# Editing a nanobody against a DUF2642 protein

The target is a DUF2642 domain-containing protein from Bacillales.

Target sequence: MTPQLITLVDPYVYEALQSLDEKDVVIETARGTVRGKVKKVKPDHVVVEEKGKDFYVRICQIIWIMPD

Starting nanobody, numbered sequentially along the chain: DVQLVESGGGLVQAGGSLRVSCAASGRTSSIQDMGWFRQAPGKEREFVAAIALLFGRTYYADSVKGRFTISRDSAKNTVYLQMNSLKPEDTAVYYCAATRLILLSYPSVSGLYQYWGQGTQVTVSS

The two are predicted to dock like this:
Amino acid sequence: MTPQLITLVDPYVYEALQSLDEKDVVIETARGTVRGKVKKVKPDHVVVEEKGKDFYVRICQIIWIMPD
Amino acid sequence: DVQLVESGGGLVQAGGSLRVSCAASGRTSSIQDMGWFRQAPGKEREFVAAIALLFGRTYYADSVKGRFTISRDSAKNTVYLQMNSLKPEDTAVYYCAATRLILLSYPSVSGLYQYWGQGTQVTVSS
Repeated sequence: MTPQLITLVDPYVYEALQSLDEKDVVIETARGTVRGKVKKVKPDHVVVEEKGKDFYVRICQIIWIMPD
Repeated sequence: DVQLVESGGGLVQAGGSLRVSCAASGRTSSIQDMGWFRQAPGKEREFVAAIALLFGRTYYADSVKGRFTISRDSAKNTVYLQMNSLKPEDTAVYYCAATRLILLSYPSVSGLYQYWGQGTQVTVSS
């Protein structure tokens, strides 16, 4: 039997981030603050771009989101 | 740049109902979440209820679940707290609060709210 990989996601957080696609945000995480434009939203992470750098943020680590 | 004005407080008998309102004015497009807190004399301010304006998700303190309902009227930038089955323990000044943050799992943390009303007194008599 081949094990299946599953992704756990809070649908509210995922949908909130999808509504912010291409918008500037500030995201508070357990380890600090990330600022930039929402580039890609996946079930387990969000990609935020600032000044040509991509920050991959685990959705489970997000505390709050501020649309800028 | 955001002003919050509460209304609808007053005196009500135990078991009764009361609805308080919070009207937001000014730069209201920045508001993401709104909530209600309350403070009785000699006690710490406590969380009552919150609503995320995006998608309308609601949150309640355990002490008010099933009795209180938070709702909104987006056309008027107004949030309501319907309080049913009121008890003397619900007596407090009720404060409306608003934040520019999408609070997700942390709506009870008062320090995350930037805007506060002046409060409205709710008194529940025996």

All structures and effects described here are computed predictions, with no laboratory measurement behind them.

## 1. What does Leu101 to Ile do?

Changing the nanobody's Leu101 to Ile reduces predicted binding. Leucine, in the CDR3 loop, rests against the target's Trp64 and Met66, while the mutant cannot be placed reliably on the target. Isoleucine is just as hydrophobic but branches closer to the backbone, so shape may be the problem.

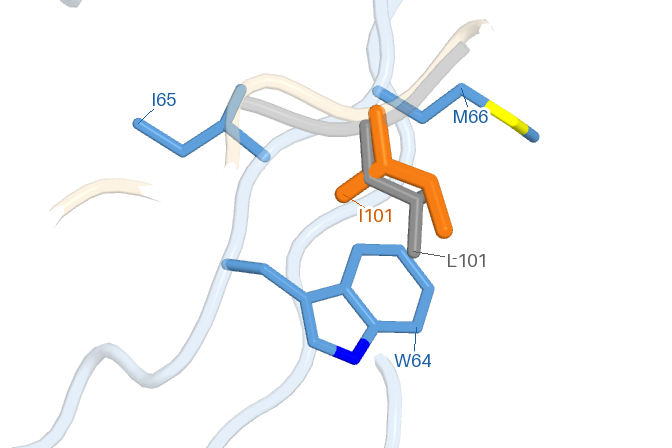
Leu101 to Ile near Trp64, Ile65 and Met66, with the old side chain in gray, the new one in orange and the target's residues in blue. Only one of the repeated predictions is pictured each time, with dashes for its possible hydrogen bonds; the text follows the consensus of the predictions, so the two can differ.

## 2. How does Arg57 to Glu fare?

Arg57 to Glu is predicted to be highly damaging. This CDR2 arginine forms a salt bridge with the target's Asp10 and leans on its Tyr12. The mutant has no dependable modelled pose, plausibly because glutamate replaces that attraction with repulsion between negative charges.

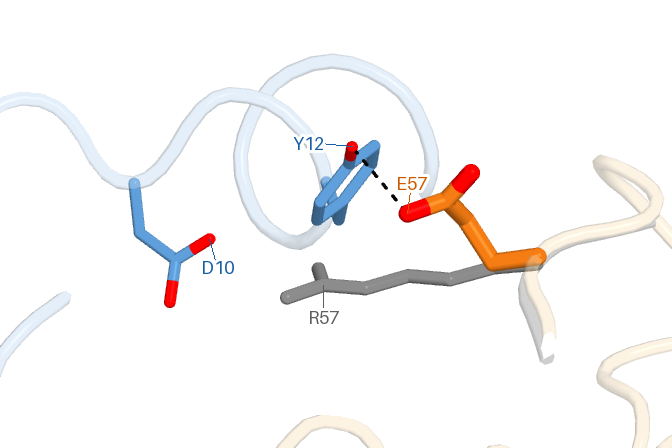
Arg57 to Glu beside the target's Asp10 and Tyr12.

## 3. What happens with Ala52 to Asp?

The Ala52 to Asp mutant underperforms badly in silico. Alanine, also in CDR2, only grazes the target's Tyr12, yet replacing it leaves the complex uncertain. A larger, charged side chain may be hard to accommodate so near the aromatic ring.

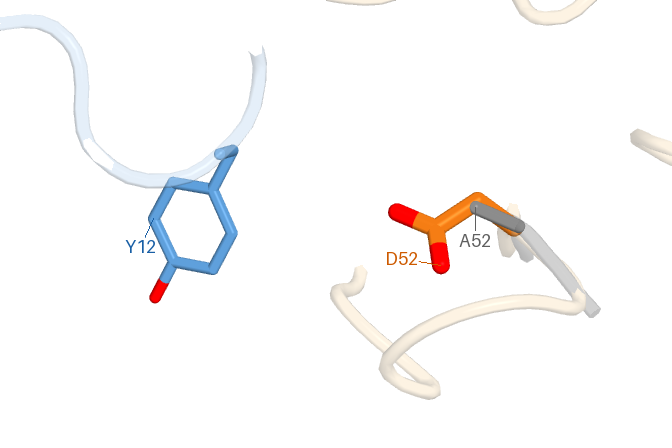
Ala52 to Asp beside the target's Tyr12.

## 4. What about Ile102 to Tyr?

Predicted binding is sharply reduced by Ile102 to Tyr. The CDR3 isoleucine sits against the target's Ile65 and Pro67, and its backbone hydrogen-bonds to that of Ile65. No convincing arrangement emerges for the mutant. With these neighbours in the loop, the larger ring may disturb that backbone pairing.

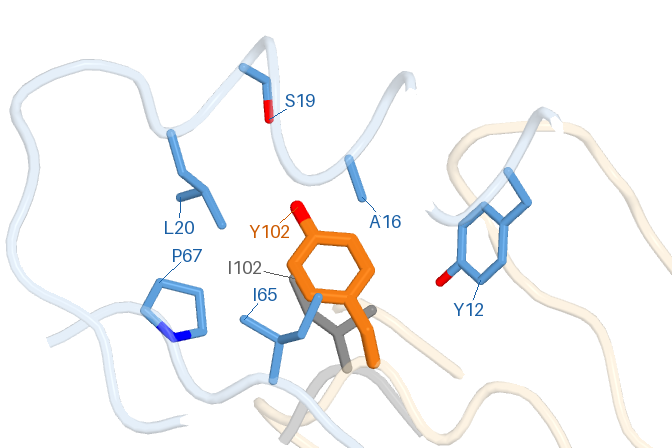
Ile102 to Tyr among target residues including Tyr12, Ile65 and Pro67.

## 5. How does Tyr106 to Met compare?

Tyr106 to Met is predicted to be deleterious. The CDR3 tyrosine lies against Ile63 on a target strand, whereas methionine hardly reaches it. Losing that coverage probably explains the decline, even though methionine is hydrophobic.

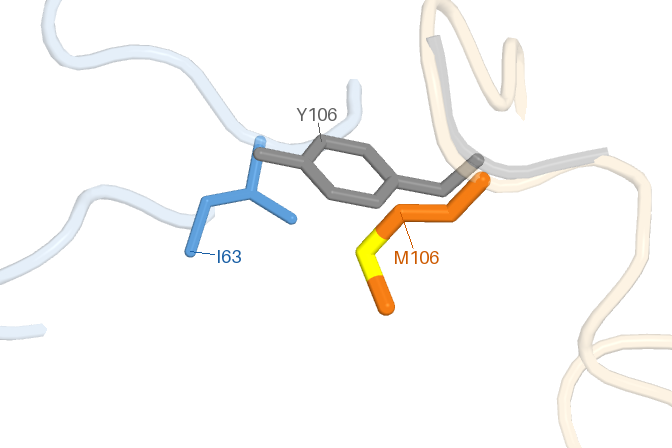
Tyr106 to Met beside the target's Ile63.

## 6. What follows from Leu104 to Gly?

The Leu104 to Gly mutant underperforms in silico. This CDR3 leucine nestles among the target's Tyr12, Val13, Ile62, Trp64 and Ile65, spanning helix and strand. Glycine has no side chain to fill that space and makes the loop more flexible, either of which could explain why the mutant's position is unresolved.

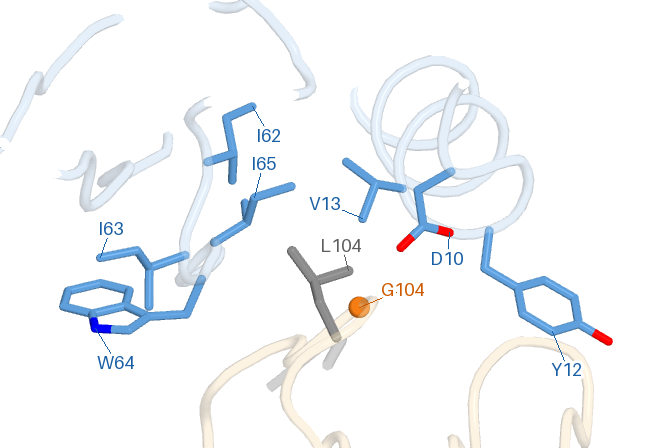
Leu104 to Gly near the target's Tyr12, Val13 and Ile62 through Ile65.

## 7. What if Leu101 to Trp, Ile102 to Val and Tyr106 to Thr are combined?

Together, these edits are predicted to be severely damaging. The original residues cover the target's Trp64 and Met66, Ile65 and Pro67, and Ile63, respectively. The mutant adds bulk at 101, trims the other two side chains and yields no trustworthy pose. No single edit can be blamed, and the starting nanobody remains the best design so far.

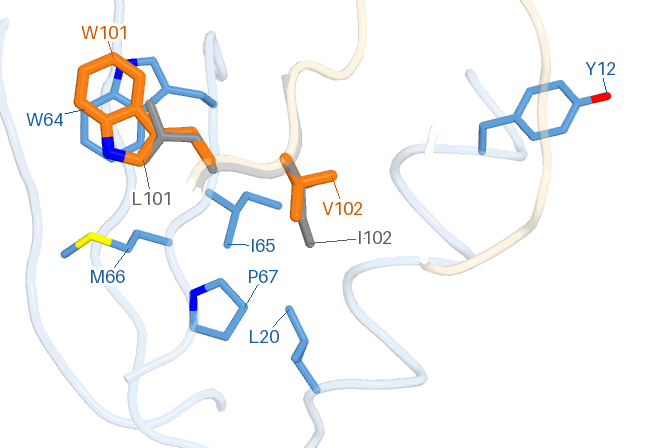
Ile102 to Val and Leu101 to Trp near the target's Tyr12 and Trp64 through Pro67.

## 8. What does Leu104 to Val do?

Leu104 to Val improves predicted binding. Valine keeps leucine's contacts with the target's Val13 and Ile62, gives up Tyr12, Trp64 and Ile65, and gains Ile63. The backbones of both Val104 and the nanobody's Ser105 now hydrogen-bond to the backbone of Ile63.

Valine is compact and favors extended conformations, so it probably lets CDR3 lie closer along the target strand while retaining hydrophobic contact. This mutant becomes the best design so far, and Val104 is carried forward.

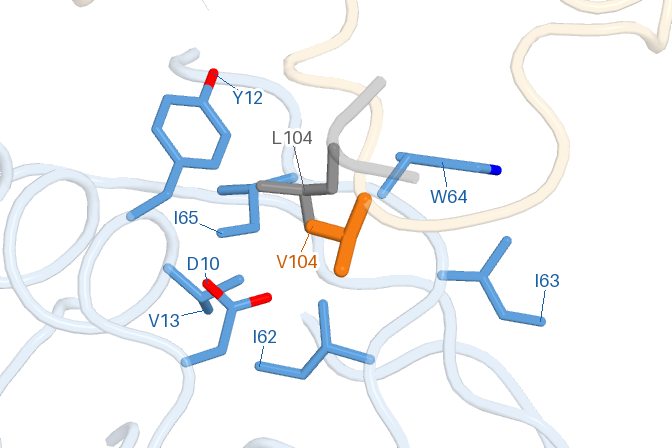
Leu104 to Val near the target's Tyr12, Val13 and Ile62 through Ile65.

## 9. How does Ser105 to Tyr fare?

Ser105 to Tyr is predicted to be roughly neutral. Serine touches the target's Ile63 and tyrosine touches Ile62 instead, but both make the backbone hydrogen bond to Ile63. That suggests the main chain matters more than the side chain here. Ser105 stays.

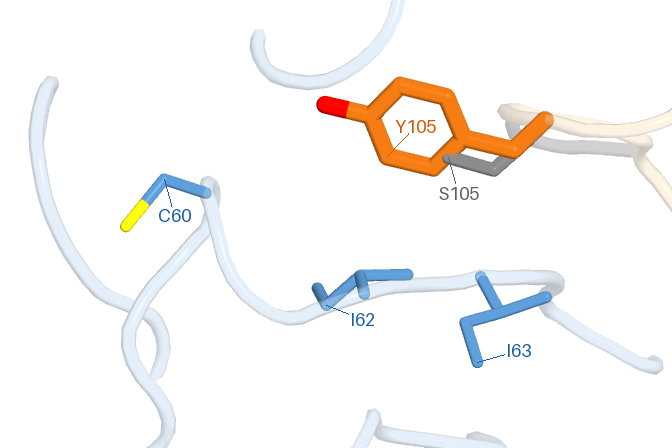
Ser105 to Tyr beside the target's Cys60, Ile62 and Ile63.

## 10. What comes of Leu112 to Ile?

Predicted binding drops steeply with Leu112 to Ile. In the best design so far, this CDR3 leucine just brushes the target's Trp64, and isoleucine makes no consistent target contact. So small a loss does not explain so large an effect, though leucine might help hold the loop in shape.

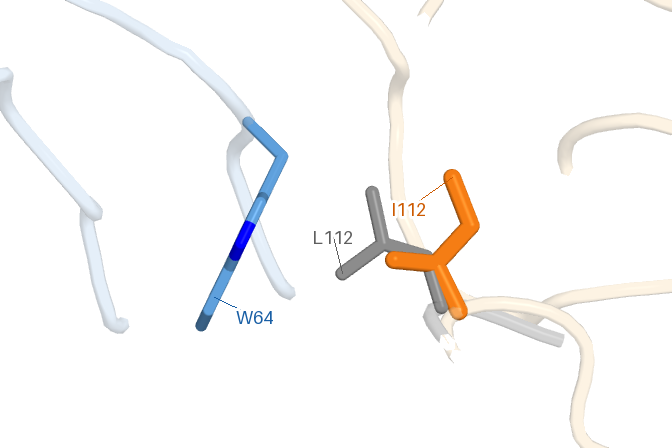
Leu112 to Ile beside the target's Trp64.

## 11. What about Phe55 to Leu?

Phe55 to Leu leaves predicted binding essentially unchanged. Either CDR2 side chain covers Tyr12, Glu15 and Ala16 on the target's helix, although the nanobody's Leu54 loses contact with Ala16 in the mutant. Hydrophobic bulk seems sufficient here, with or without a ring. Phe55 is retained.

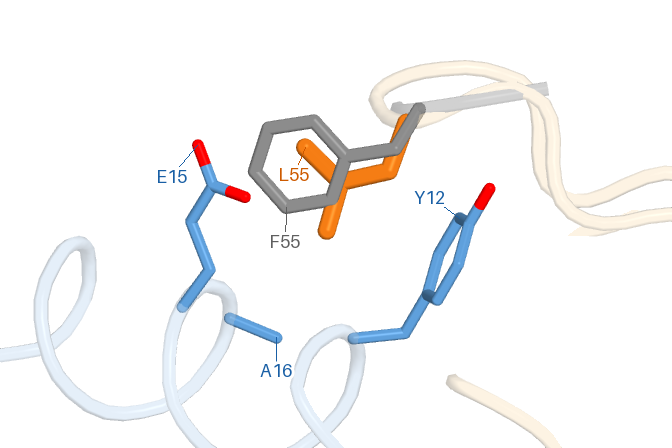
Phe55 to Leu against the target's Tyr12, Glu15 and Ala16.

## 12. What happens with Leu101 to Asn?

Leu101 to Asn is predicted to be strongly deleterious. Leucine's packing against the target's Trp64 and Met66 gives way to a complex with no settled geometry. Asparagine's polar amide sits close to the backbone, probably leaving too little hydrocarbon to lay against those nonpolar side chains.

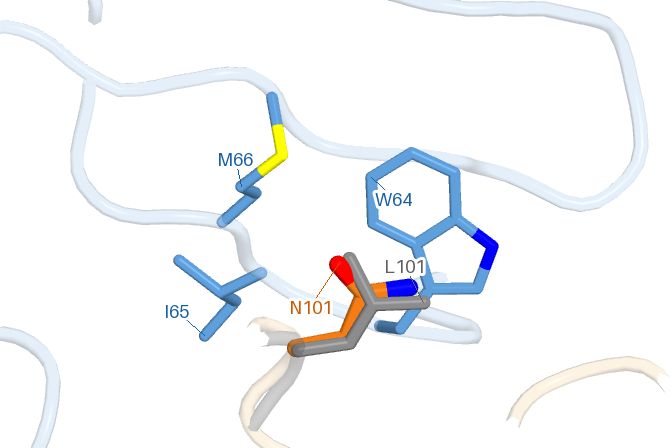
Leu101 to Asn near the target's Trp64, Ile65 and Met66.

## 13. How does Val104 to Thr compare?

The Val104 to Thr mutant underperforms in silico. Threonine still touches the target's Val13 and hydrogen-bonds to the backbone of Ile63, but valine's packing on Ile62 and Ile63 disappears. So do the backbone-to-backbone bonds from nanobody positions 104 and 105. Since the two residues have similar shapes, the hydroxyl is the likely cause, perhaps competing for the strand's backbone. Val104 stays.

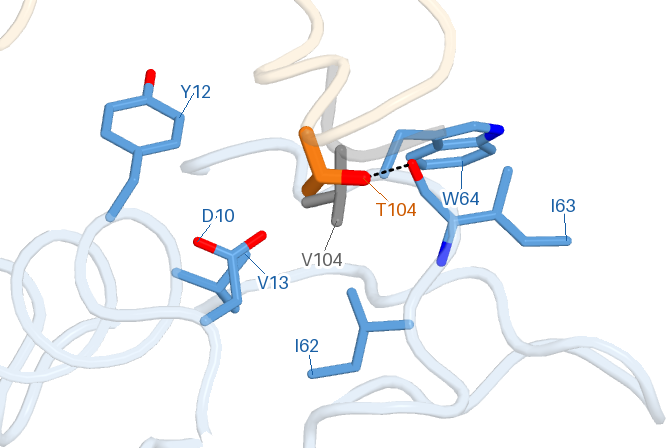
Val104 to Thr near target residues including Val13, Ile62 and Ile63.

## 14. What does Ile102 to Trp do?

Ile102 to Trp greatly reduces predicted binding. In the best design so far, isoleucine contacts the target's Tyr12, Ile65 and Pro67 and pairs with the Ile65 backbone. The mutant's placement is too uncertain to read contacts from. As with tyrosine in mutant 4, a bulky ring may fit poorly in this version of the loop.

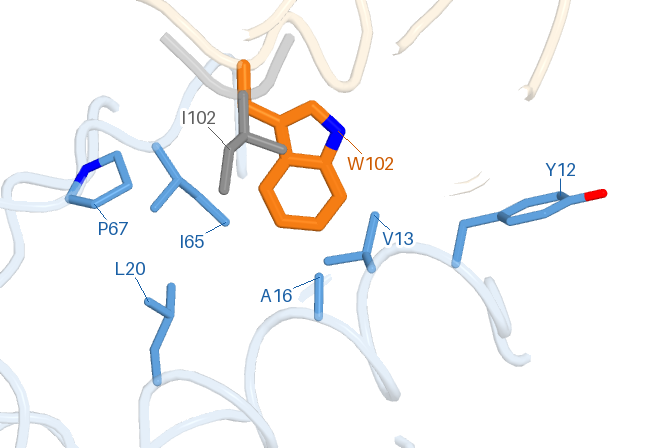
Ile102 to Trp among target residues including Tyr12, Ile65 and Pro67.

## 15. What if Leu101 to Lys, Ile102 to Tyr and Tyr106 to Arg are combined?

This combination outperforms the best design so far in silico. Lys101 keeps leucine's contacts with the target's Trp64 and Met66, and Arg106 keeps tyrosine's with Ile63. Tyr102 holds on to Ile65, backbone bond included, but trades Tyr12 and Pro67 for Val13 and Ala16. Elsewhere in the nanobody, Arg100 gains contact with the target's Met66 and Leu103 with Trp64, while Ala52 leaves Tyr12.

Lysine and arginine have long hydrocarbon stems that can cover nonpolar surfaces, and their positive tips may suit this acid-rich target, though neither forms a salt bridge. No edit can be credited individually. All three are carried forward, including the tyrosine that fared badly alone in mutant 4.

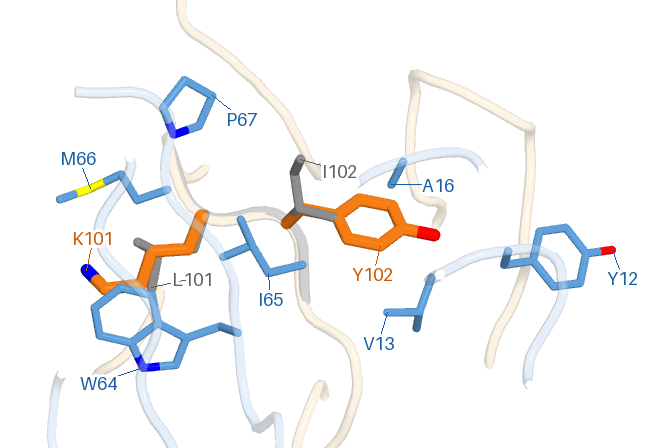
Ile102 to Tyr and Leu101 to Lys near target residues including Val13, Ala16, Trp64, Ile65 and Met66.

## 16. What follows from Tyr102 to Ile?

Tyr102 to Ile is predicted to be beneficial, and the edit is kept. Isoleucine exchanges tyrosine's contacts with the target's Val13 and Ala16 for Tyr12, preserving the packing and backbone bond at Ile65. The nanobody's Ala52 returns to Tyr12, while Leu103 lets go of Trp64.

The smaller side chain appears to fit better between helix and strand. This implies that the previous mutant's gain came from Lys101, Arg106 or both, with the tyrosine merely accommodated.

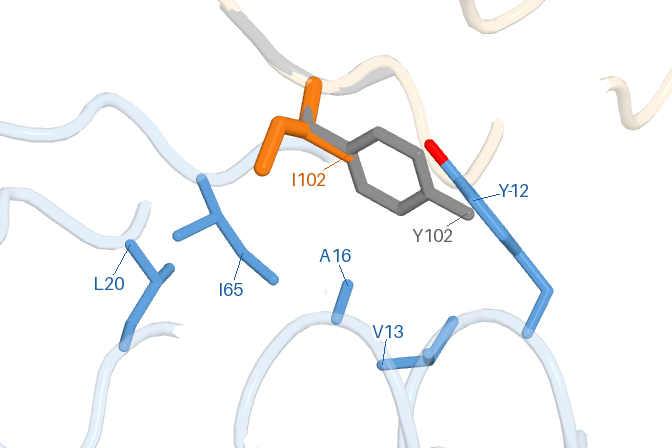
Tyr102 to Ile among target residues including Tyr12, Val13, Ala16 and Ile65.

## The resulting design and what the target wants

Mutant 16 is the best design overall, with a confidently modelled interface and much better predicted binding than the start. Its net edits are Leu101 to Lys, Leu104 to Val and Tyr106 to Arg.

Final sequence: DVQLVESGGGLVQAGGSLRVSCAASGRTSSIQDMGWFRQAPGKEREFVAAIALLFGRTYYADSVKGRFTISRDSAKNTVYLQMNSLKPEDTAVYYCAATRKILVSRPSVSGLYQYWGQGTQVTVSS

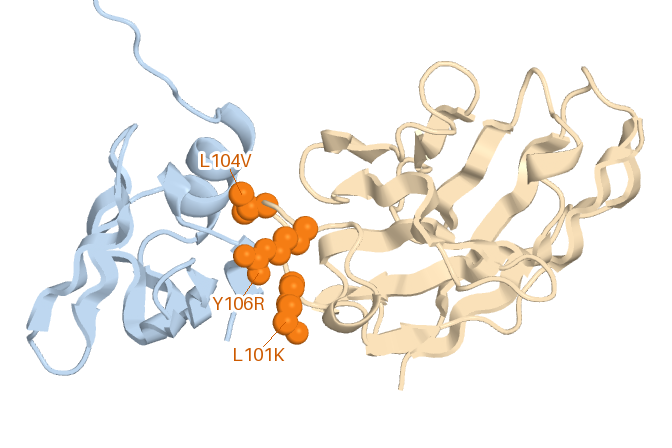
The whole final complex, with the target in pale blue, the nanobody in pale orange and side chains that differ from the start as orange spheres.

The predictions favor a CDR3 that runs along the target's strand from Ile63 to Pro67, pairing with its backbone through nanobody positions 102, 104 and 105. They prefer compact hydrophobic side chains there, isoleucine at 102 and valine at 104, while 105 accepts serine or tyrosine. Lysine at 101 and arginine at 106, tested only together, supply long side chains that cover the target's Trp64, Met66 and Ile63. Leucine is preferred at 112.

In CDR2, the predictions favor arginine at 57 opposite the target's Asp10, a small alanine at 52 beside Tyr12, and phenylalanine or leucine at 55 against the helix. They argue against acidic residues at 52 and 57, large rings at 102, glycine or threonine at 104, asparagine at 101 and methionine at 106. Even the seemingly mild swap of leucine for isoleucine is best avoided at 101 and 112.